# Side-Chain Replacements in an Antibody Fv Modelled Against Acyl Carrier Protein

The target was a bacterial acyl carrier protein: MSDQIETMINEVFIESFEIEENELVPEANIFEDLGLDSLDVVDLVVALQKKFKVEIRTDERIKEIRTLKDLSHFIKELQSDGVGGKASESISESAG

The starting Fv, numbered sequentially along each chain, was: VH: EVTLKESGPALVKPTQTLTLTCTFSGFPLNTGENIVGWIRQPPGKALEWLANINRRDRQRYNPSLKNRLTISKDTSKNQVVLTMTNMDPVDTATYYCARWYDAGIDVWGQGTMVTVSS VL: DIQMTQSPSSLSASVGDRVTITCLASEDILEYTAWYQQKPGKAPKLLIYAASKLQSGVPSRFSGSGSGTDYTLTISSLQPEDFATYYCQQVVAIPYTFGGGTKVEIK

Predicted structure:
Amino acid sequence: MSDQIETMINEVFIESFEIEENELVPEANIFEDLGLDSLDVVDLVVALQKKFKVEIRTDERIKEIRTLKDLSHFIKELQSDGVGGKASESISESAG
Amino acid sequence: EVTLKESGPALVKPTQTLTLTCTFSGFPLNTGENIVGWIRQPPGKALEWLANINRRDRQRYNPSLKNRLTISKDTSKNQVVLTMTNMDPVDTATYYCARWYDAGIDVWGQGTMVTVSS
Amino acid sequence: DIQMTQSPSSLSASVGDRVTITCLASEDILEYTAWYQQKPGKAPKLLIYAASKLQSGVPSRFSGSGSGTDYTLTISSLQPEDFATYYCQQVVAIPYTFGGGTKVEIK
């Protein structure tokens, strides 16, 4: 189950951002290691919502996501408690 | 504090190439999520996005102007450079350097007016 | 390209009035919109991002709302310093298009 979610997330990063599969390790920081910027986050949210059929853009937990592991955990939580859920929020990133 | 300042010629002749430099301070472009780019505004008209660039050298261009635009950066000098070829009088505008942060343009330079005429 | 149709193009209002400006996107922009204020001879200033989030330092009389294709900037009680031109922008897809602007003038 978690391996499948991680695989699907990796597919989005490869397809949408042309990131090499060997960079996609659980501890990789989405911004510092994978190089996404705040406009890429918009594209990422759109792609993930389509891939997993969830609403992400309005969920405040997205601000705490830094690594692929964090993202995988977040997607698992959205799918397990929010089948057809309405509590999705935009990904919003602050430079820190 | 974060600042951006545009520099370049105020007058360009038709067919010439415009080169604009944005010098910024208060944030690094070689780390984090910062994006720096360019927006223009013809006199009395709406804003038009031109291009931007991030730390991973990912460049985005307005498709209608893609063949005429090149954006580059020198992170050691805190500079972003826009080149626009084959200038025409319709390109007369104020050109703004801008920073994207959290998917909004949170800092703007004061702008530089570029006039294209014979 | 995603078109941002802003209305009205201009309006006249008095200090203290509630002002509402709308943007209609040609397709769903998923609340990835921003609002800017521009005074003559000055650069734009960010007011609202992500449709409804207030930028730091912006007075609370400014608010944004909307979803899908319909977005609104509201000034709850217009102040003398709010007479300006306002622009919306979508940031979901390139080119990151702006609305045509709304000029707010003193009555």
């Amino acid at each position: 189950m978690s391996d499948q979610i991680e695989t699907m997330i990796n597919e989005v990063f490869i397809e949408s951002f042309e990131i090499e599969e060997n960079e996609l390790v659980p501890e990789a920081n989405i911004f510092e290691d994978l190089g996404l910027d705040s406009l890429d986050v918009v594209d990422l949210v759109v792609a993930l919502q389509k891939k997993f059929k969830v609403e992400i853009r309005t969920d405040e937990r997205i601000k705490e996501i830094r690594t692929l592991k964090d993202l995988s955990h977040f997607i698992k939580e959205l799918q397990s408690d929010g089948v057809g859920g309405k509590a999705s929020e935009s990904i919003s990133e602050s430079a820190g | 504090e974060v600042t951006l300042k545009e520099s370049g010629p105020a007058l360009v002749k038709p067919t010439q190439t415009l080169t604009l430099t944005c010098t910024f301070s208060g944030f690094p472009l070689n780390t984090g999520e910062n994006i720096v780019g360019w927006i223009r505004q013809p006199p009395g008209k709406a804003l038009e996005w031109l291009a931007n660039i991030n730390r991973r050298d990912r460049q985005r261009y307005n498709p209608s102007l893609k063949n005429r635009l090149t954006i580059s950066k020198d992170t050691s000098k805190n500079q972003v450079v826009l080149t626009m070829t084959n200038m025409d009088p319709v390109d007369t505008a104020t050109y703004y350097c801008a920073r994207w942060y959290d998917a909004g343009i949170d800092v703007w330079g004061q702008g530089t007016m570029v006039t294209v005429s014979s | 390209d995603i078109q941002m149709t802003q209305s009205p193009s201009s309006l006249s209002a008095s200090v203290g009035d509630r002002v509402t400006i709308t943007c209609l996107a040609s397709e769903d922009i998923l609340e990835y919109t921003a609002w800017y204020q521009q005074k003559p001879g000055k650069a734009p200033k960010l007011l609202i991002y992500a449709a409804s989030k207030l930028q730091s330092g912006v007075p609370s009389r400014f608010s944004g709302s909307g979803s899908g294709t319909d977005y609104t900037l509201t000034i709850s009680s217009l102040q003398p310093e709010d007479f300006a031109t306002y622009y919306c922008q979508q940031v979901v897809a390139i080119p990151y298009t702006f609305g045509g602007g709304t000029k707010v003038e003193i009555k």

All structures and effects on binding were computed by a predictive model, not measured.

## 1. Light-chain Y32→L

The first step made the replacement Y32→L in light-chain CDR-L1, where tyrosine lay against target V42 and R57. The variant underperformed in silico, so the starting design remained the parent sequence. Leucine kept the V42 contact but lost R57, against which light-chain L30 now packed. The smaller, branched side chain probably could not reproduce the fit of the tyrosine ring.

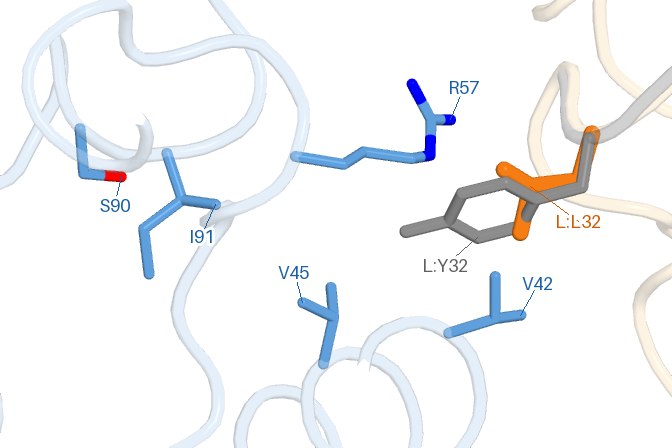
Light-chain Y32→L near target V42, V45 and R57, with the old side chain gray, the new one orange and target residues blue. The close-ups each come from a single predicted structure, whose polar contacts are dashed; the text counts only contacts that most of the models share.

## 2. Heavy-chain E33→K and Y101→I

Heavy-chain E33→K altered a CDR-H1 residue resting on target F31, while Y101→I altered a CDR-H3 residue that only grazed target S38. Predicted binding was essentially unchanged, and neither was kept. Lysine still met F31, and isoleucine remained marginal to S38. Tolerance of the charge reversal suggested that the F31 contact did not depend on an acidic group.

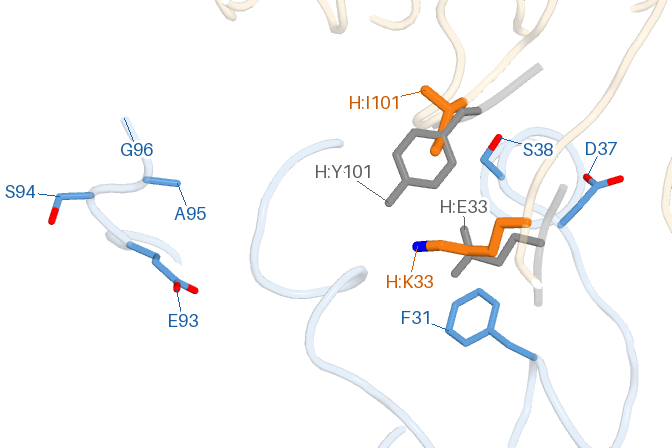
Heavy-chain E33→K and Y101→I with target F31, D37 and S38.

## 3. Heavy-chain R60→Y and light-chain L30→V

This step paired heavy-chain R60→Y in CDR-H2 with light-chain L30→V in CDR-L1. The arginine formed salt bridges with target D37 and D40 and touched L39; the leucine backbone hydrogen-bonded to target R57. The calculation disfavored the pair, which was dropped.

Tyrosine offered only a hydrogen bond to D40, whereas valine kept the backbone bond and touched target V46. The heavy-chain R58 bridge to D40 also disappeared, as did the heavy-chain A103 bond to target S38. Removing a positive charge from this acidic patch was the likelier cause, although neither replacement was tested alone.

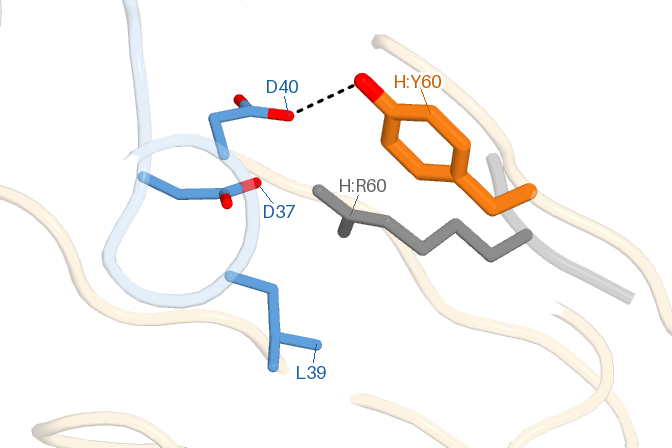
Heavy-chain R60→Y beside target D37, L39 and D40.

## 4. Light-chain Y32→H

Light-chain Y32→H substituted another aromatic ring for the tyrosine contacting target V42 and R57. It was predicted to diminish binding and was not retained. Histidine reached only V42, and the light-chain L30 backbone lost its bond to R57. The smaller ring may have given the target arginine less support.

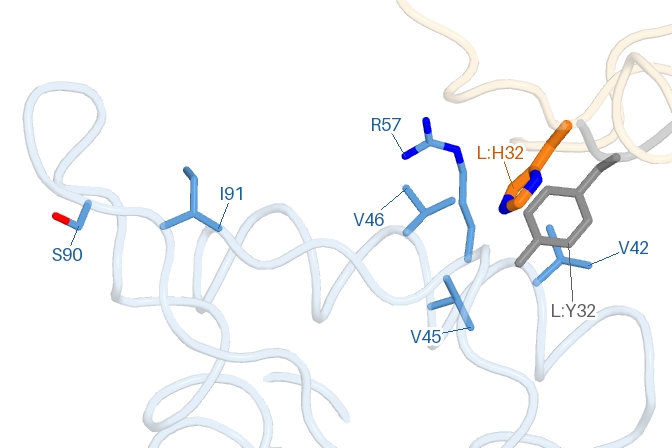
Light-chain Y32→H with target V42, V45, V46 and R57.

## 5. Heavy-chain D102→Y

In CDR-H3, heavy-chain D102→Y changed a residue whose backbone hydrogen-bonded to target S38. The result was computed to be neutral, and the parent sequence stood.

Tyrosine kept that bond, packed against target S38, V41 and K63, and bonded to the K63 backbone. The Fv shifted, linking heavy-chain E33 to target S38 and R66 but breaking the backbone bonds from heavy-chain A103 to S38 and from light-chain L30 to target R57. Gains and losses apparently cancelled.

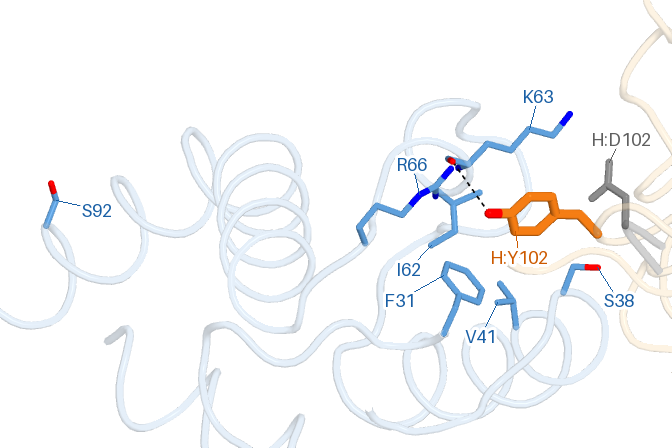
Heavy-chain D102→Y among target S38, V41, K63 and R66.

## 6. Heavy-chain R56→L

Heavy-chain R56→L removed a CDR-H2 arginine that formed a salt bridge with target E23, bonded to the L34 backbone and lay against G35. The variant matched the parent sequence in silico and was set aside. Leucine preserved only the G35 contact. The polar interactions perhaps contributed little, as is common where water competes for them.

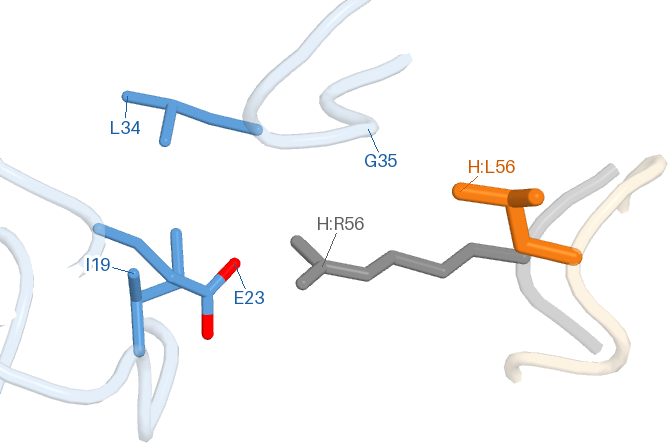
Heavy-chain R56→L near target E23, L34 and G35.

## 7. Heavy-chain G32→P and R58→K

Heavy-chain G32→P in CDR-H1 was combined with R58→K in CDR-H2. The glycine scarcely reached target E32, and the arginine formed a salt bridge with target D40. Together they were predicted to boost binding, and both entered the parent sequence.

Proline packed against target F31 and made a backbone-to-backbone hydrogen bond with S38, while lysine kept the D40 bridge and added packing there. Heavy-chain R55 moved a hydrogen bond from the backbone of target E32 to that of L36, and heavy-chain E33 left F31. Proline may have stiffened the loop in a suitable shape, but its effect could not be separated from that of lysine.

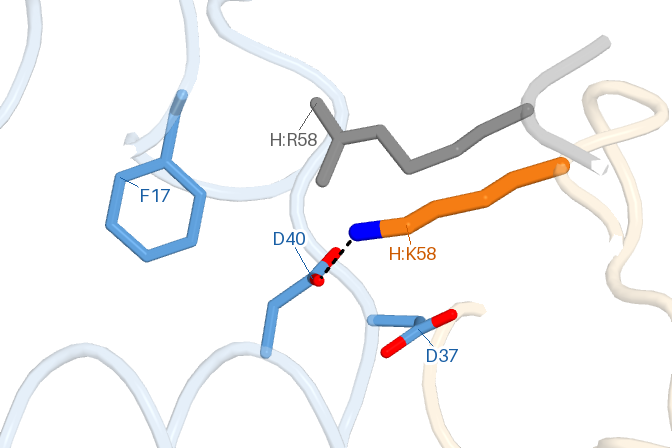
Heavy-chain R58→K with target F17, D37 and D40.

## 8. Heavy-chain R55→I and light-chain Y96→K

Heavy-chain R55→I replaced the CDR-H2 arginine bonded to the backbones of target F31 and L36, and light-chain Y96→K replaced a CDR-L3 tyrosine lying on target L39. This combination was strongly disfavored by the calculation and discarded. Neither new residue held a stable contact, and heavy-chain P32 lost its bond to target S38. Isoleucine's inability to donate side-chain hydrogen bonds and a charge placed near hydrophobic L39 were both plausible costs.

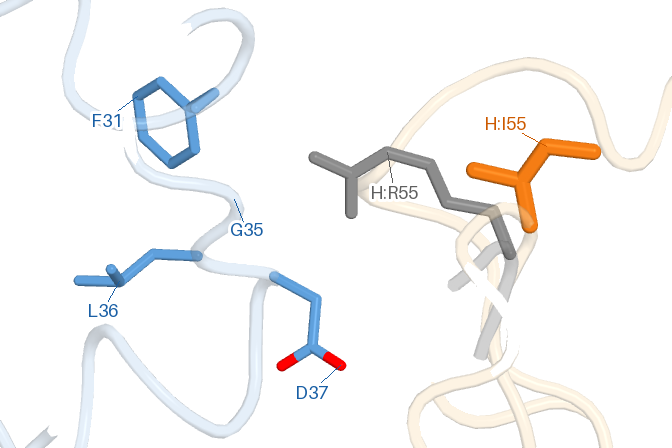
Heavy-chain R55→I beside target F31, G35, L36 and D37.

## 9. Light-chain Y96→T

Light-chain Y96→T put a small, uncharged residue in place of the tyrosine against target L39. It outperformed the parent sequence in silico and was carried forward. Threonine made no persistent contact with the target, so the contacts did not explain the gain. One possibility was that it relieved crowding around L39 without introducing a charge.

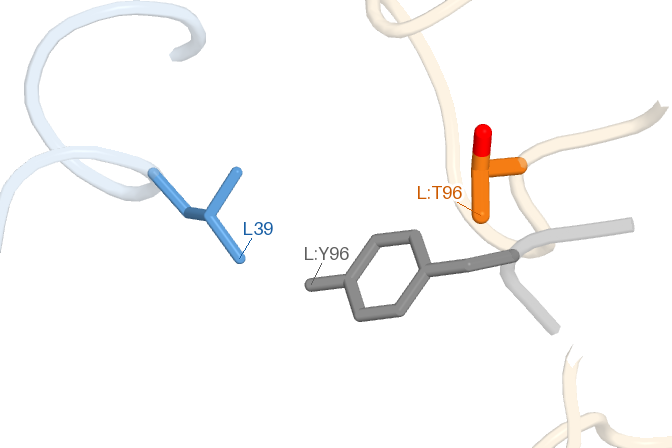
Light-chain Y96→T next to target L39.

## 10. Heavy-chain A103→I and light-chain Y32→E

Heavy-chain A103→I enlarged a CDR-H3 residue whose backbone bonded to target S38, while light-chain Y32→E removed the ring against target V42 and R57. The pair was computed to be unfavorable and was not adopted. Isoleucine lost the bond and merely brushed target S38, L39 and V42. Glutamate touched V42 but formed no salt bridge with R57, despite their opposite charges. Either lost interaction could have accounted for the decline.

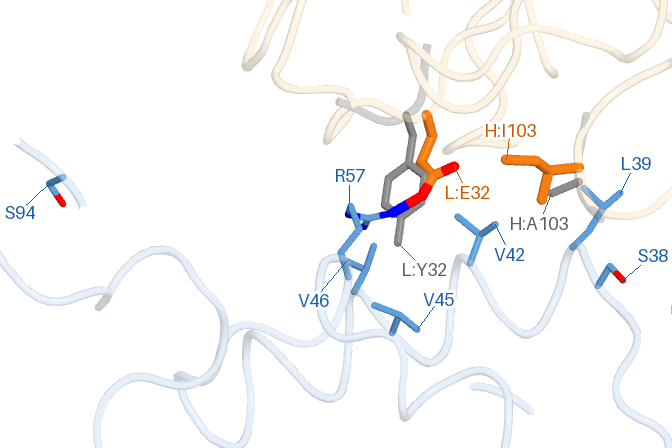
Light-chain Y32→E and heavy-chain A103→I with target S38, L39, V42 and R57.

## 11. Light-chain E31→K

Light-chain E31→K reversed the charge of a CDR-L1 residue salt-bridged to target R57. The calculation showed no clear preference, and glutamate stayed. Lysine made only glancing contact with R57, suggesting that the bridge was dispensable and that the flexible side chain could avoid the like charge.

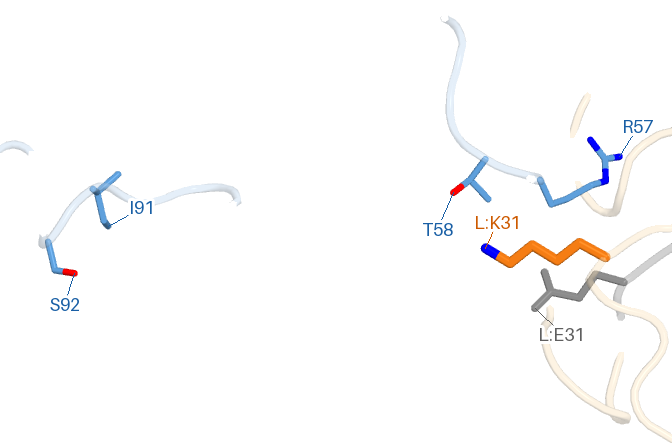
Light-chain E31→K near target R57 and T58.

## 12. Heavy-chain P32→Y and light-chain V92→M

Heavy-chain P32→Y replaced the proline engaging target F31 and S38, and light-chain V92→M lengthened a CDR-L3 residue at the fringe of target V42, D43 and V46. Predicted binding held level, leaving the parent sequence unchanged.

Tyrosine kept the S38 backbone bond and packed against target F31, D37 and S38. In a shifted binding orientation, methionine gained contact with V46 as light-chain L30 lost it, so one hydrophobic contact seemingly just displaced another.

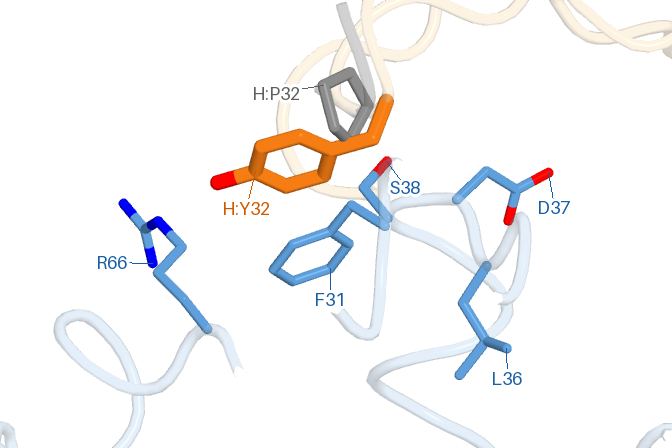
Heavy-chain P32→Y among target F31, D37 and S38.

## 13. Heavy-chain R55→N

Heavy-chain R55→N shortened the side chain bonded to the backbones of target F31 and L36. The variant underperformed in silico, and arginine was retained. Asparagine made no lasting contact, although heavy-chain P32 gained packing against target D37. Polarity alone appeared insufficient: reaching this stretch of backbone probably required arginine's length as well as its hydrogen-bond donors.

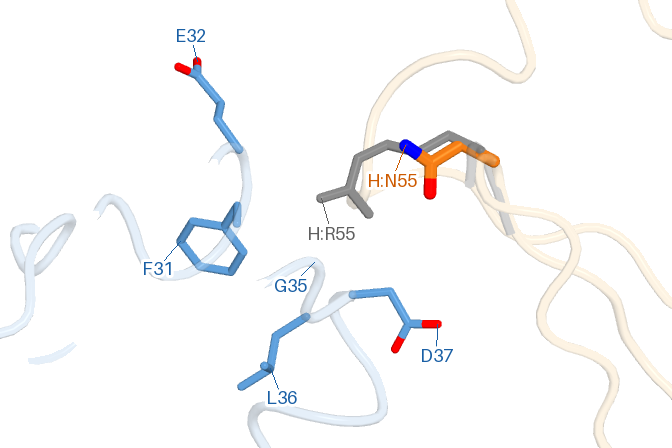
Heavy-chain R55→N with target F31, E32 and L36.

## 14. Heavy-chain D102→Q and light-chain V92→F

Heavy-chain D102→Q accompanied light-chain V92→F. In this parent sequence, the aspartate only skimmed target S38, and the valine was similarly peripheral to target V42, D43 and V46. The replacements were predicted to diminish binding sharply and were rejected.

Both new residues remained marginal, yet heavy-chain R55 lost its bond to target L36 and heavy-chain A103 its bond to S38. The added bulk may have disturbed the loops indirectly, though which replacement was responsible remained unresolved.

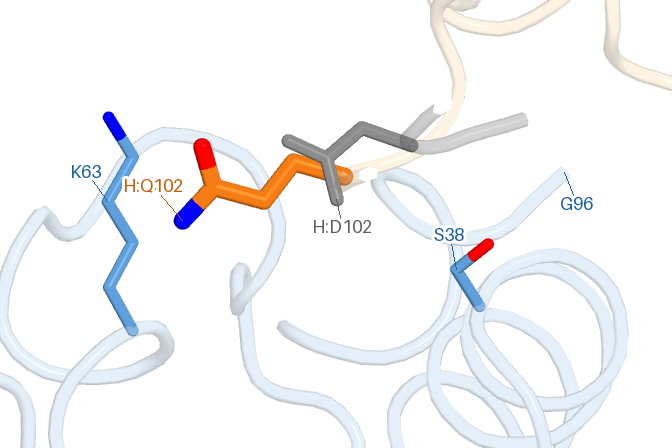
Heavy-chain D102→Q near target S38 and K63.

## 15. Light-chain Y32→W

Light-chain Y32→W enlarged the ring resting on target V42 and R57. The calculation disfavored it, and tyrosine remained. Tryptophan preserved both contacts and added target V45, so lost packing could not explain the result. Taken with the leucine and histidine variants, this suggested a preference for tyrosine's particular shape or hydroxyl group.

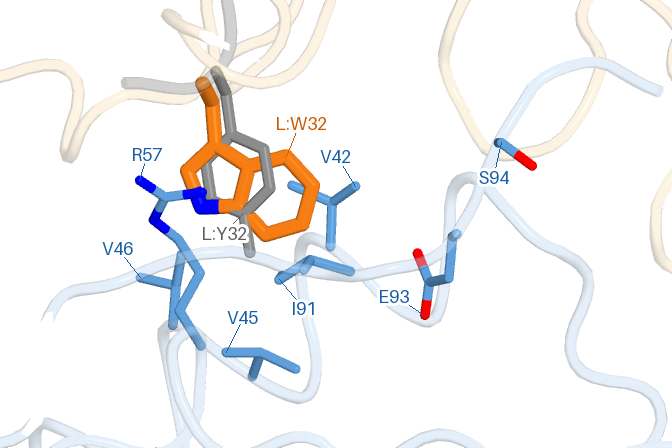
Light-chain Y32→W beside target V42, V45 and R57.

## 16. Heavy-chain P32→A and E33→D

Heavy-chain P32→A and E33→D altered adjacent CDR-H1 residues. Proline lay on target F31 and bonded to the S38 backbone, while glutamate hardly reached S38. The pair was computed to be highly unfavorable and was not kept.

Alanine had no stable contact, and heavy-chain R55 lost its bond to target L36. Aspartate gained packing against target D37 and a bond to the S38 backbone. The loop may have rearranged at a net cost, to which either replacement could have contributed.

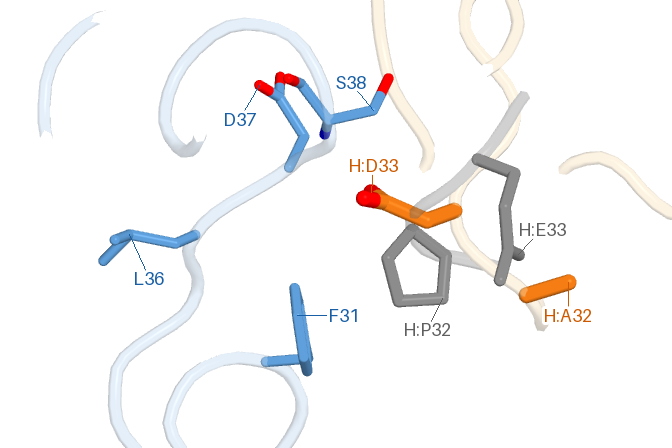
Heavy-chain P32→A and E33→D with target F31, L36, D37 and S38.

## 17. Heavy-chain W100→S and light-chain L30→F

Heavy-chain W100→S removed a CDR-H3 ring covering target L39. Light-chain L30→F enlarged a residue that touched target V46 and bonded through its backbone to R57. In silico, the variant underperformed the parent sequence and was dropped. Serine lost contact with the target, whereas phenylalanine kept leucine's interactions and added packing against target K50 and R57. Uncovering L39 was the more evident liability, although it was not tested separately.

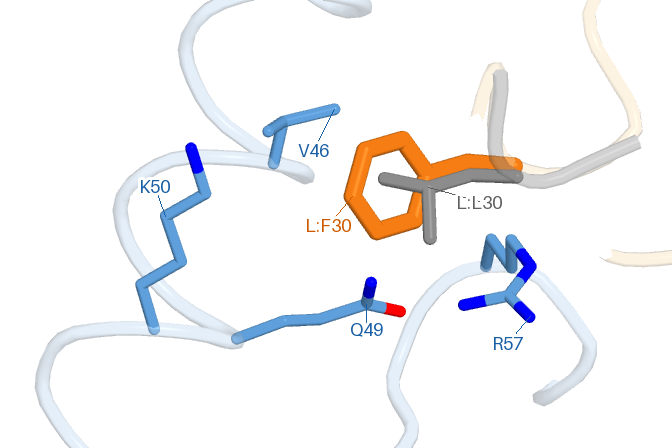
Light-chain L30→F among target V46, Q49, K50 and R57.

## The preferred design and the target's requirements

The best design overall carried heavy-chain G32→P and R58→K with light-chain Y96→T. It far outperformed the starting design in silico, and its interface was predicted with confidence.

Its sequence was: VH: EVTLKESGPALVKPTQTLTLTCTFSGFPLNTPENIVGWIRQPPGKALEWLANINRRDKQRYNPSLKNRLTISKDTSKNQVVLTMTNMDPVDTATYYCARWYDAGIDVWGQGTMVTVSS VL: DIQMTQSPSSLSASVGDRVTITCLASEDILEYTAWYQQKPGKAPKLLIYAASKLQSGVPSRFSGSGSGTDYTLTISSLQPEDFATYYCQQVVAIPTTFGGGTKVEIK

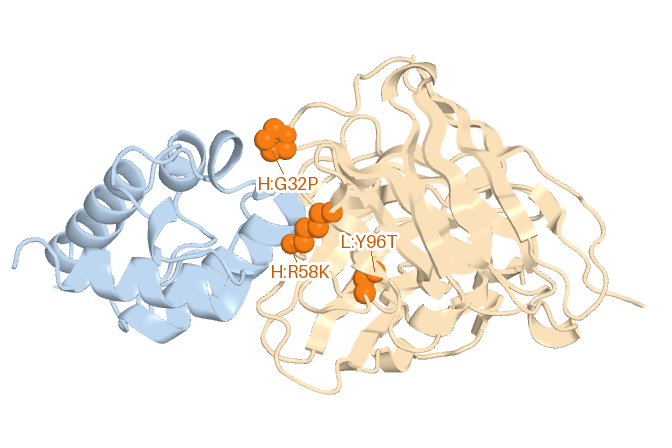
The final complex, with the target pale blue, the binder pale orange and side chains that differ from the start as orange spheres.

The predictions favored a binder organized around target D37, S38, L39 and D40. Positive side chains at heavy-chain 58 and 60 paired with the aspartates, assisted by a hydrogen bond from heavy-chain N54, while hydrophobic heavy-chain I35 and W100 covered L39. The backbones of heavy-chain P32 and A103 held S38, and the long heavy-chain R55 reached the target backbone at F31 and L36. On the light chain, the calculation preferred tyrosine at 32, against target V42 and R57, and the smaller threonine over tyrosine at 96.

The clearest changes to avoid, on these predictions, were replacing light-chain Y32 and shortening heavy-chain R55. Paired replacements also cautioned, less directly, against neutralizing heavy-chain R60, shrinking heavy-chain P32 or W100, enlarging heavy-chain A103, or combining heavy-chain D102→Q with light-chain V92→F. Heavy-chain R56 and light-chain E31 tolerated the loss of their salt bridges, and additional contacts did not by themselves improve predicted binding.